Student: The target is a trafficking protein particle complex subunit from Streblomastix strix, possibly a single domain of it: MVGLSSLWIISSSGSLIYKKDFGKVPPLSETDVLIIGSIFFSQHIISKRWSPVPNSTSGFETIETDEFRVQCLLTPTDITFFIVADLDAKNLQLILQKVYEHYSDYVNKNPFYIPGQPIKCPMFDQKIALLQ

The starting binder is an antibody Fv: VH: EVQLQESGPSLVKPSQTLSLTCSVTGDSITSSIWSWIRKFPGNKLEYMGYILSKRLLFYHPSLKSRISITRDTSKNQYYLQLNSVTTEDTATYYCASRAGDVWGAGTTVTVSS VL: DIVLTQSPATLSVTPGDSVSLSCRASQSVRRFLHWYQQKSHESPRLLIKYASQSVSGIPSRFSGSGSGTDFTLSINSVETEDFGMYFCQQLGSSHFTFGGGTKLEIK

Computed backbone of the complex, before any changes:
């Protein structure tokens, strides 16, 4: 199918605010993801942030290892999204765009959500579960 | 429980290549970040670099031209090569999980003629 | 390059005192700062991760605080086994720079 392993969202302060496991293949721990996220954030400053302009790939980066693929997204608000997936997974950038749209619609626009806190939004969880 | 152990020569001559091995037990090296760190005389720590895969590597800028970090997943080992050493490379070398979660015992390497 | 400045360089105290060690970064590392202890003839040991997160097996008298550029390691009621070197390390960039260390010694 899509071959997703996990989704991670890191706040602008560097805190883990969301984690979703899609299968029992944990190639990276929470600590590894936070380290990779910090490196990605520090190396991809404002000029590399994702733009909704058509055909833009700014703010996206794919990292491949011997065993898995990581698709990263840094938003204009300094929120970092990571999908960890199989080496043969496709359309990870498109999938992350969908994740960001769901985040915008169900988390950012939720009047009870406090930015920087863990995401506890049932509709968001529901939409993320449908990605597999 | 993760354990790391450095091995390699304790004495290397100037201009030669320093080669060290880190043997890892208690975890697979394929699923994490693995580091080399050294401590100079005078208690100065220097982060040398890390490896997650041959595509996700970092080397300290001052070492970039001389350093290589590689791994052998079948042996659960990863390696440090430092070319063209000088006496200023005399230090205790540590391998460590991630950025420093668990450290090996360290191996002291002296560079002298 | 992110420079970490630790102060004081040496801190002399009596067992039972409470102390604070400072680490300042030249630019923000958000919360990406770890603290380590190294006793004589031992390898460094992780004490606090991500500024304030506790580490399994570390006594509760060790705690961390701060974010951005200013960080503090606190030791409540210092014990004789706590004397040694303390280092901070930033993970806010790929360099993972260490501070110069603070020596905690018996008065």
């Amino acid at each position: 199918m899509v071959g997703l392993s996990s989704l991670w969202i890191i706040s602008s302060s560097g805190s883990l605010i969301y984690k979703k496991d899609f299968g029992k293949v944990p190639p990276l721990s929470e600590t590894d993801v936070l380290i990779i996220g910090s490196i990605f954030f520090s190396q991809h400053i404002i000029s590399k942030r994702w733009s909704p302009v058509p055909n833009s790939t700014s703010g996206f980066e794919t990292i491949e290892t011997d065993e898995f693929r990581v698709q990263c997204l840094l938003t204009p608000t300094d929120i970092t999204f990571f999908i960890v997936a199989d080496l043969d997974a496709k359309n990870l950038q498109l999938i992350l765009q969908k994740v960001y749209e769901h985040y915008s619609d169900y988390v950012n626009k939720n009047p009870f959500y406090i930015p920087g806190q863990p995401i506890k939004c049932p509709m968001f969880d529901q939409k993320i579960a449908l990605l597999q | 429980e993760v354990q790391l152990q450095e091995s390699g020569p304790s004495l290397v001559k100037p201009s030669q290549t320093l080669s060290l091995t880190c043997s890892v037990t208690g975890d697979s090296i394929t699923s994490s970040i693995w580091s080399w760190i050294r401590k100079f005389p005078g208690n100065k720590l220097e982060y040398m670099g890390y490896i997650l895969s041959k595509r996700l590597l970092f080397y300290h800028p001052s070492l970039k031209s001389r350093i290589s970090i590689t791994r052998d997943t079948s042996k659960n080992q990863y390696y440090l090569q430092l070319n063209s050493v000088t006496t200023e490379d005399t230090a205790t070398y540590y391998c460590a999980s991630r950025a420093g979660d668990v450290w090996g015992a360290g191996t002291t390497v002296t560079v002298s003629s | 390059d992110i420079v970490l400045t630790q102060s004081p360089a040496t801190l002399s105290v009596t067992p039972g005192d409470s102390v604070s060690l400072s680490c300042r970064a030249s630019q923000s590392v958000r919360r990406f700062l770890h603290w380590y202890q190294q006793k004589s003839h031992e390898s460094p040991r992780l004490l606090i991760k991500y500024a304030s997160q506790s580490v399994s097996g570390i006594p509760s008298r060790f705690s961390g605080s701060g974010s951005g550029t200013d960080f503090t390691l606190s030791i409540n009621s210092v014990e004789t086994e706590d004397f040694g070197m303390y280092f901070c390390q930033q993970l806010g960039s790929s360099h993972f720079t260490f501070g110069g260390g603070t020596k905690l010694e018996i008065k």

Where does it sit?

Tutor: Mainly on the target's helical stretch from T31 to Q43, with neighbouring segments S11 to S15 and T62 to F68. Numbering is sequential along each chain, not an antibody scheme. Every structure and outcome here is a prediction, with no lab measurement behind it.

Student: The first variant changes light R to P at position 31 and light Y to S at position 50. R31 touches target G14 and hydrogen-bonds to S15, while Y50 meets target L34. Does predicted binding go down?

Tutor: Yes, sharply, and the model cannot place the antibody reliably. Proline cannot donate that hydrogen bond and serine offers little hydrophobic surface, so either mutation could be responsible.

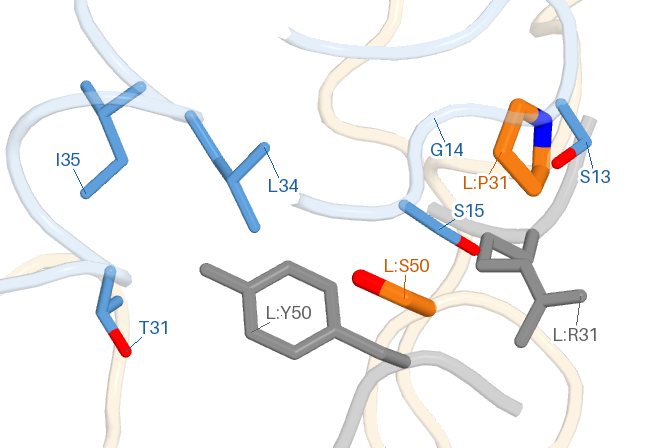
Light R to P at position 31 and Y to S at position 50 near target G14, S15 and L34, with old side chains gray, new ones orange and target residues blue. These views use one predicted model apiece and draw its polar contacts as dashes; some don't hold up in repeat predictions, and the text doesn't count them.

Student: Heavy L52 rests against target T65 and F68. Would L to M at position 52 improve on the baseline?

Tutor: No, it is predicted to be a lateral change, so leucine stays. Methionine keeps target F68 and trades T65 for L28 and I36. One hydrophobic side chain apparently substitutes for another here.

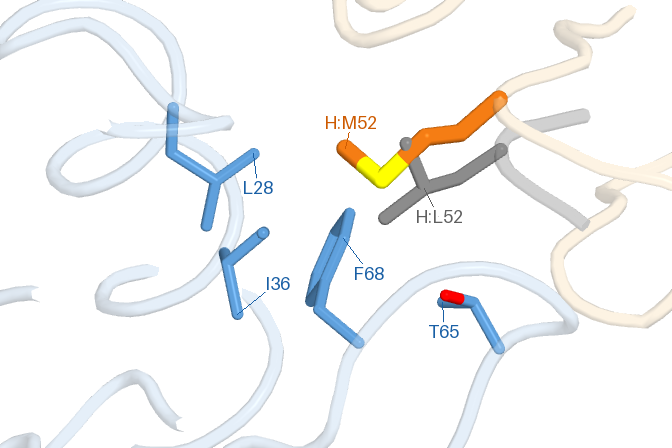
Heavy L to M at position 52, with target L28, I36, T65 and F68.

Student: Take heavy R to Y at position 55 and R to H at position 98. R55 forms a salt bridge with target E64. R98 forms one with target D32, hydrogen-bonds to S29 and touches T31 and I35. Better, worse or the same?

Tutor: Far worse in the prediction, with no dependable docking. Losing two salt bridges together may explain it, but their shares cannot be separated.

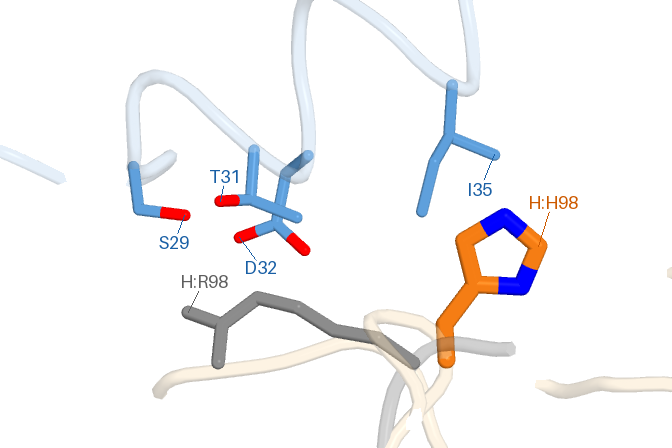
Heavy R to H at position 98, laid onto the earlier design's pose, with target S29, T31, D32 and I35.

Student: Light F32 contacts target G14 and S38, and light F96 covers target I35 and I39. Is F to H at position 32 with F to V at position 96 beneficial, detrimental or neutral?

Tutor: Strongly detrimental, as modelled, and the binding position becomes uncertain. Histidine is more polar and valine smaller, so the pair probably weakens hydrophobic packing on the helix.

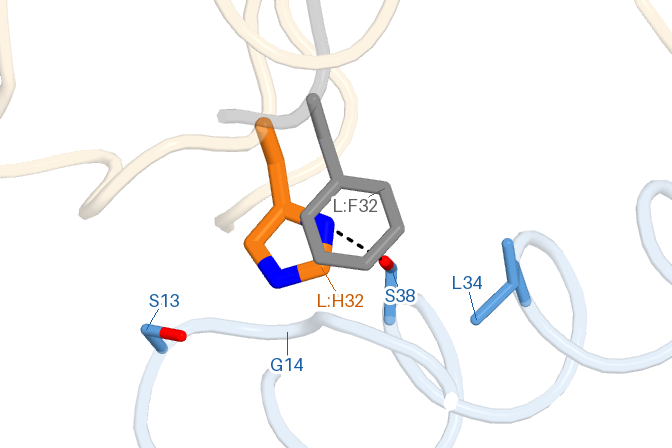
Light F to H at position 32, with target G14, L34 and S38.

Student: Heavy S32 hydrogen-bonds to target D32, and light S94 touches target I39. After heavy S to H at position 32 and light S to W at position 94, does predicted binding fall?

Tutor: Yes, steeply, with no trustworthy complex. Both mutations put rings in place of small side chains, so crowding at either site is plausible.

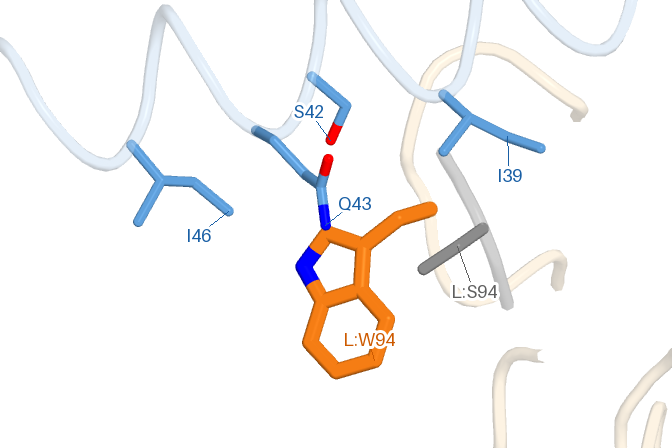
Light S to W at position 94, with target I39, S42 and Q43.

Student: Heavy S31 only grazes target L28 and D32. Would S to R at position 31 be an improvement?

Tutor: Yes, a predicted improvement, and it becomes the baseline. The arginine only brushes target P27 and E67, but hydrogen bonds appear from heavy T30 to target E67 and from light K49 to target T31. Positive charge may suit this acidic edge, and the gain may be partly indirect.

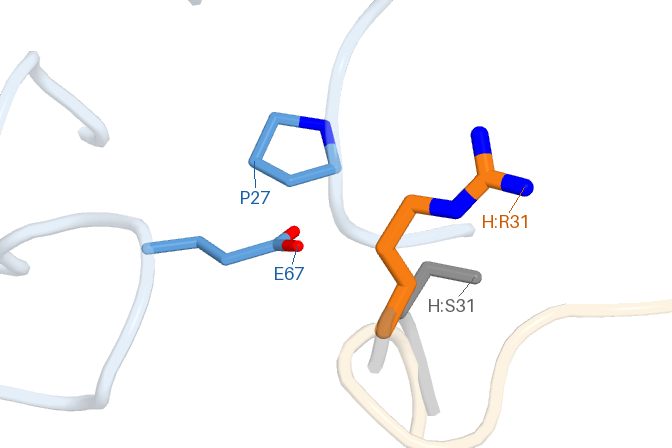
Heavy S to R at position 31, with target P27 and E67.

Student: Heavy S53 lies against target T65, and light S93 skims target S42. How does heavy S to R at position 53 with light S to T at position 93 compare?

Tutor: It is predicted to be far worse. The threonine sits more snugly against target S42, while the arginine hardly reaches T65. Arginine may fit poorly despite the acids nearby, though neither mutation is isolated.

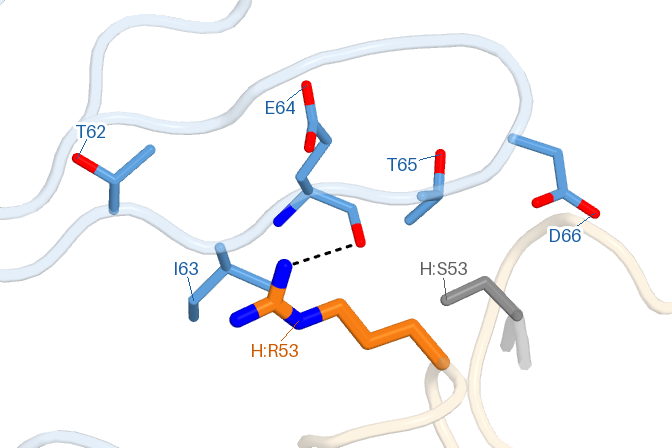
Heavy S to R at position 53, with target E64, T65 and D66.

Student: In this baseline, light F32 touches target G14, L34 and S38. Which label fits F to I at position 32?

Tutor: Detrimental, by the prediction. Isoleucine retains only target S38. Being hydrophobic seems insufficient, as the shorter, branched side chain lacks the ring's reach.

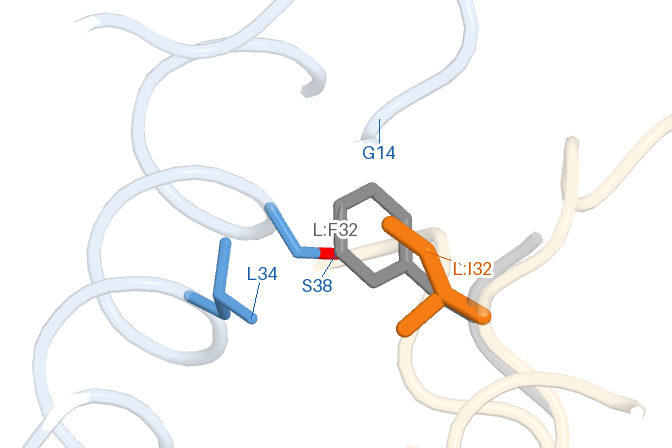
Light F to I at position 32, with target G14, L34 and S38.

Student: From that same phenylalanine, try light F to M at position 32, plus S to G at position 93, where the light serine skims target S42. Does predicted binding drop?

Tutor: No, it stays about level, and neither is kept. Methionine holds target L34 and S38, while glycine remains marginal at S42. Methionine's length may preserve enough packing, although the glycine could mask a difference.

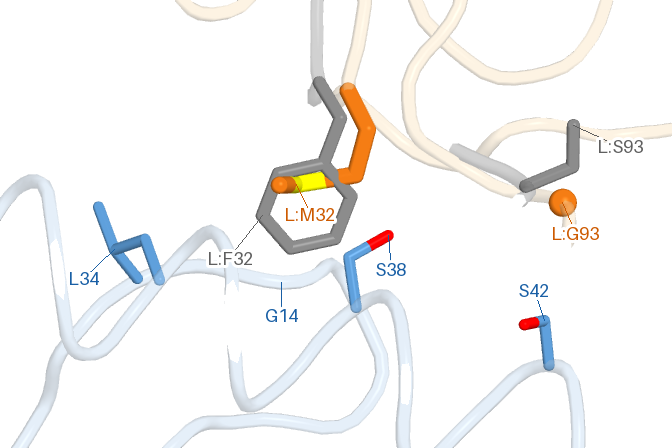
Light F to M at position 32 and S to G at position 93, with target L34, S38 and S42.

Student: Light L91 touches target I35 and hydrogen-bonds through its backbone to S38, while light F96 covers target I35 and I39. Would L to G at position 91 with F to L at position 96 help?

Tutor: No, the prediction is a large setback, without a credible placement. Both mutations shrink the cover over target I35, probably leaving a gap.

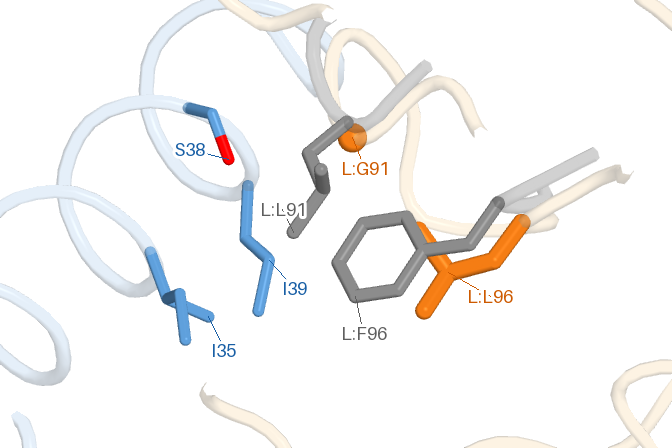
Light L to G at position 91 and F to L at position 96, with target I35, S38 and I39.

Student: Light G92 makes only glancing contact with target S38 and S42. Is G to E at position 92 better, worse or the same?

Tutor: About the same computationally, so glycine stays. Glutamate is equally peripheral. Light R31 gains contacts with target G14, while light F32, Y50 and F96 each lose one, perhaps cancelling out.

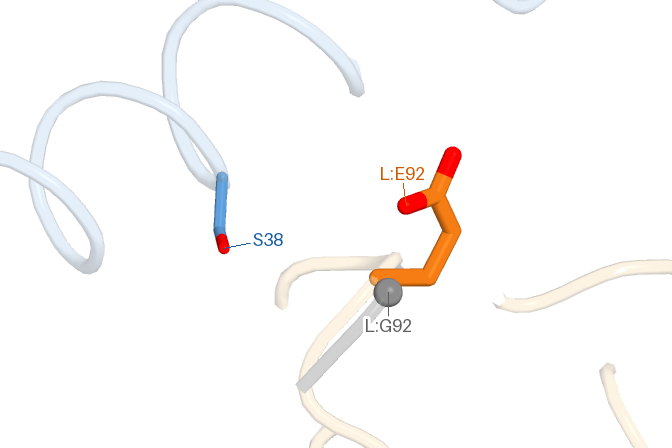
Light G to E at position 92, with target S38.

Student: Heavy R98 still has its salt bridge to target D32 and contacts with S29 and T31. Light Q53 is just within reach of target E30. What label for heavy R to S at position 98 with light Q to E at position 53?

Tutor: Beneficial in the model, and both enter the baseline. Serine hydrogen-bonds to target D32, and light R31 gains contact with target G14. The new glutamate sits near target E30, normally an unfavorable pairing. The contacts do not clearly explain the gain, but that salt bridge is evidently dispensable here.

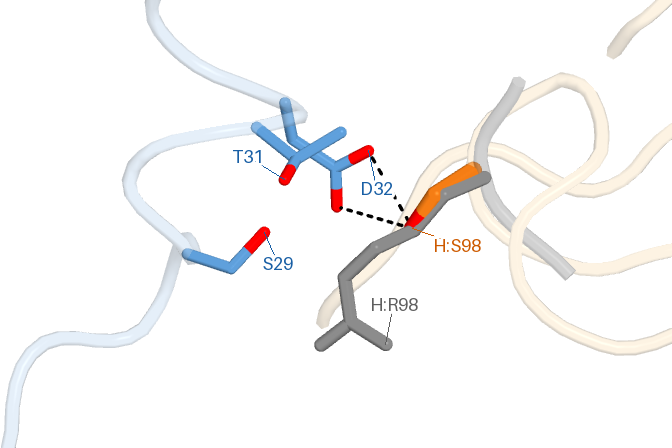
Heavy R to S at position 98, with target S29, T31 and D32.

Student: Heavy L52 now touches target T65, and light F32 meets target G14, L34 and S38. With heavy L to E at position 52 and light F to H at position 32, does predicted binding decline?

Tutor: Yes, greatly. Glutamate contacts target T65 and F68, histidine loses S38, and light R31 and Y50 lose contacts too. Charge beside a hydrophobic patch may be costly, as may the polar ring. Both variants containing this histidine fare badly, but each carries another mutation.

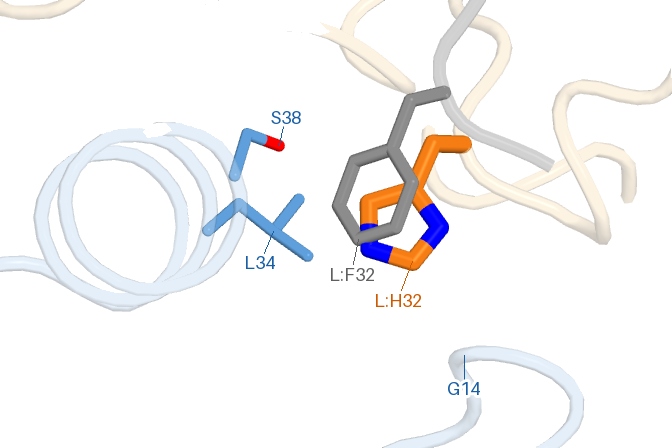
Light F to H at position 32, with target G14, L34 and S38.

Student: Heavy G100 has no consistent target contact, and light framework residue K49 hydrogen-bonds to target T31. Would heavy G to S at position 100 with light K to D at position 49 improve things?

Tutor: Yes, the model favors it, and both are kept. Neither new residue steadily touches the target, but light E53 no longer sits close to target E30. Eased repulsion might contribute, though the cause is unclear.

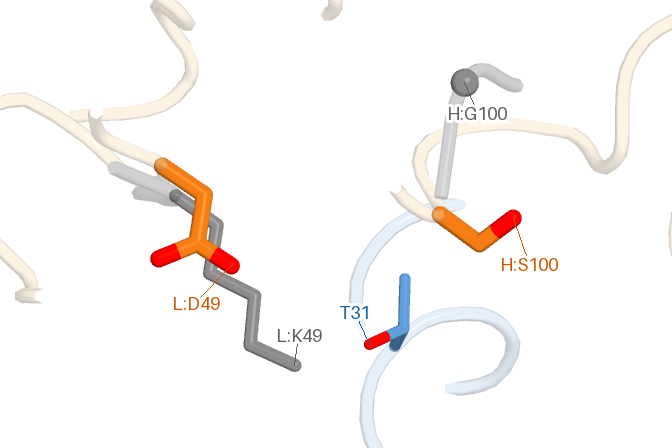
Light K to D at position 49 and heavy G to S at position 100, with target T31.

Student: Which design is best overall?

Tutor: That last variant, predicted to be far better than the start, with a confidently modelled interface. It carries heavy R31, S98 and S100, and light D49 and E53: VH: EVQLQESGPSLVKPSQTLSLTCSVTGDSITRSIWSWIRKFPGNKLEYMGYILSKRLLFYHPSLKSRISITRDTSKNQYYLQLNSVTTEDTATYYCASSASDVWGAGTTVTVSS VL: DIVLTQSPATLSVTPGDSVSLSCRASQSVRRFLHWYQQKSHESPRLLIDYASESVSGIPSRFSGSGSGTDFTLSINSVETEDFGMYFCQQLGSSHFTFGGGTKLEIK

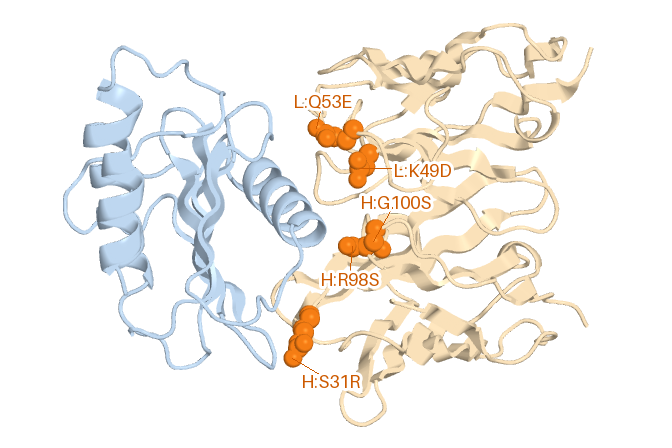
The final complex, with the target pale blue, the binder pale orange and side chains that differ from the start as orange spheres.

Student: So what does this target want from a binder?

Tutor: The predictions favor hydrophobic cover over target L34, I35, I36 and I39, supplied by light F32, Y50, L91 and F96 and heavy I33, Y50 and L52. Light position 32 appears to need reach, and heavy position 52 accepts leucine or methionine.

Around that core, heavy S32 and S98 hydrogen-bond to target D32, heavy R31 and R71 end up in salt bridges with target E67 and D66, and light R30 and R31 hold the target's S12 to S15 loop.

The predictions disfavor shrinking the hydrophobic core, making it polar, or putting bulk in place of the serines at heavy 32 and 53 and light 94, although most of that evidence comes from paired mutations.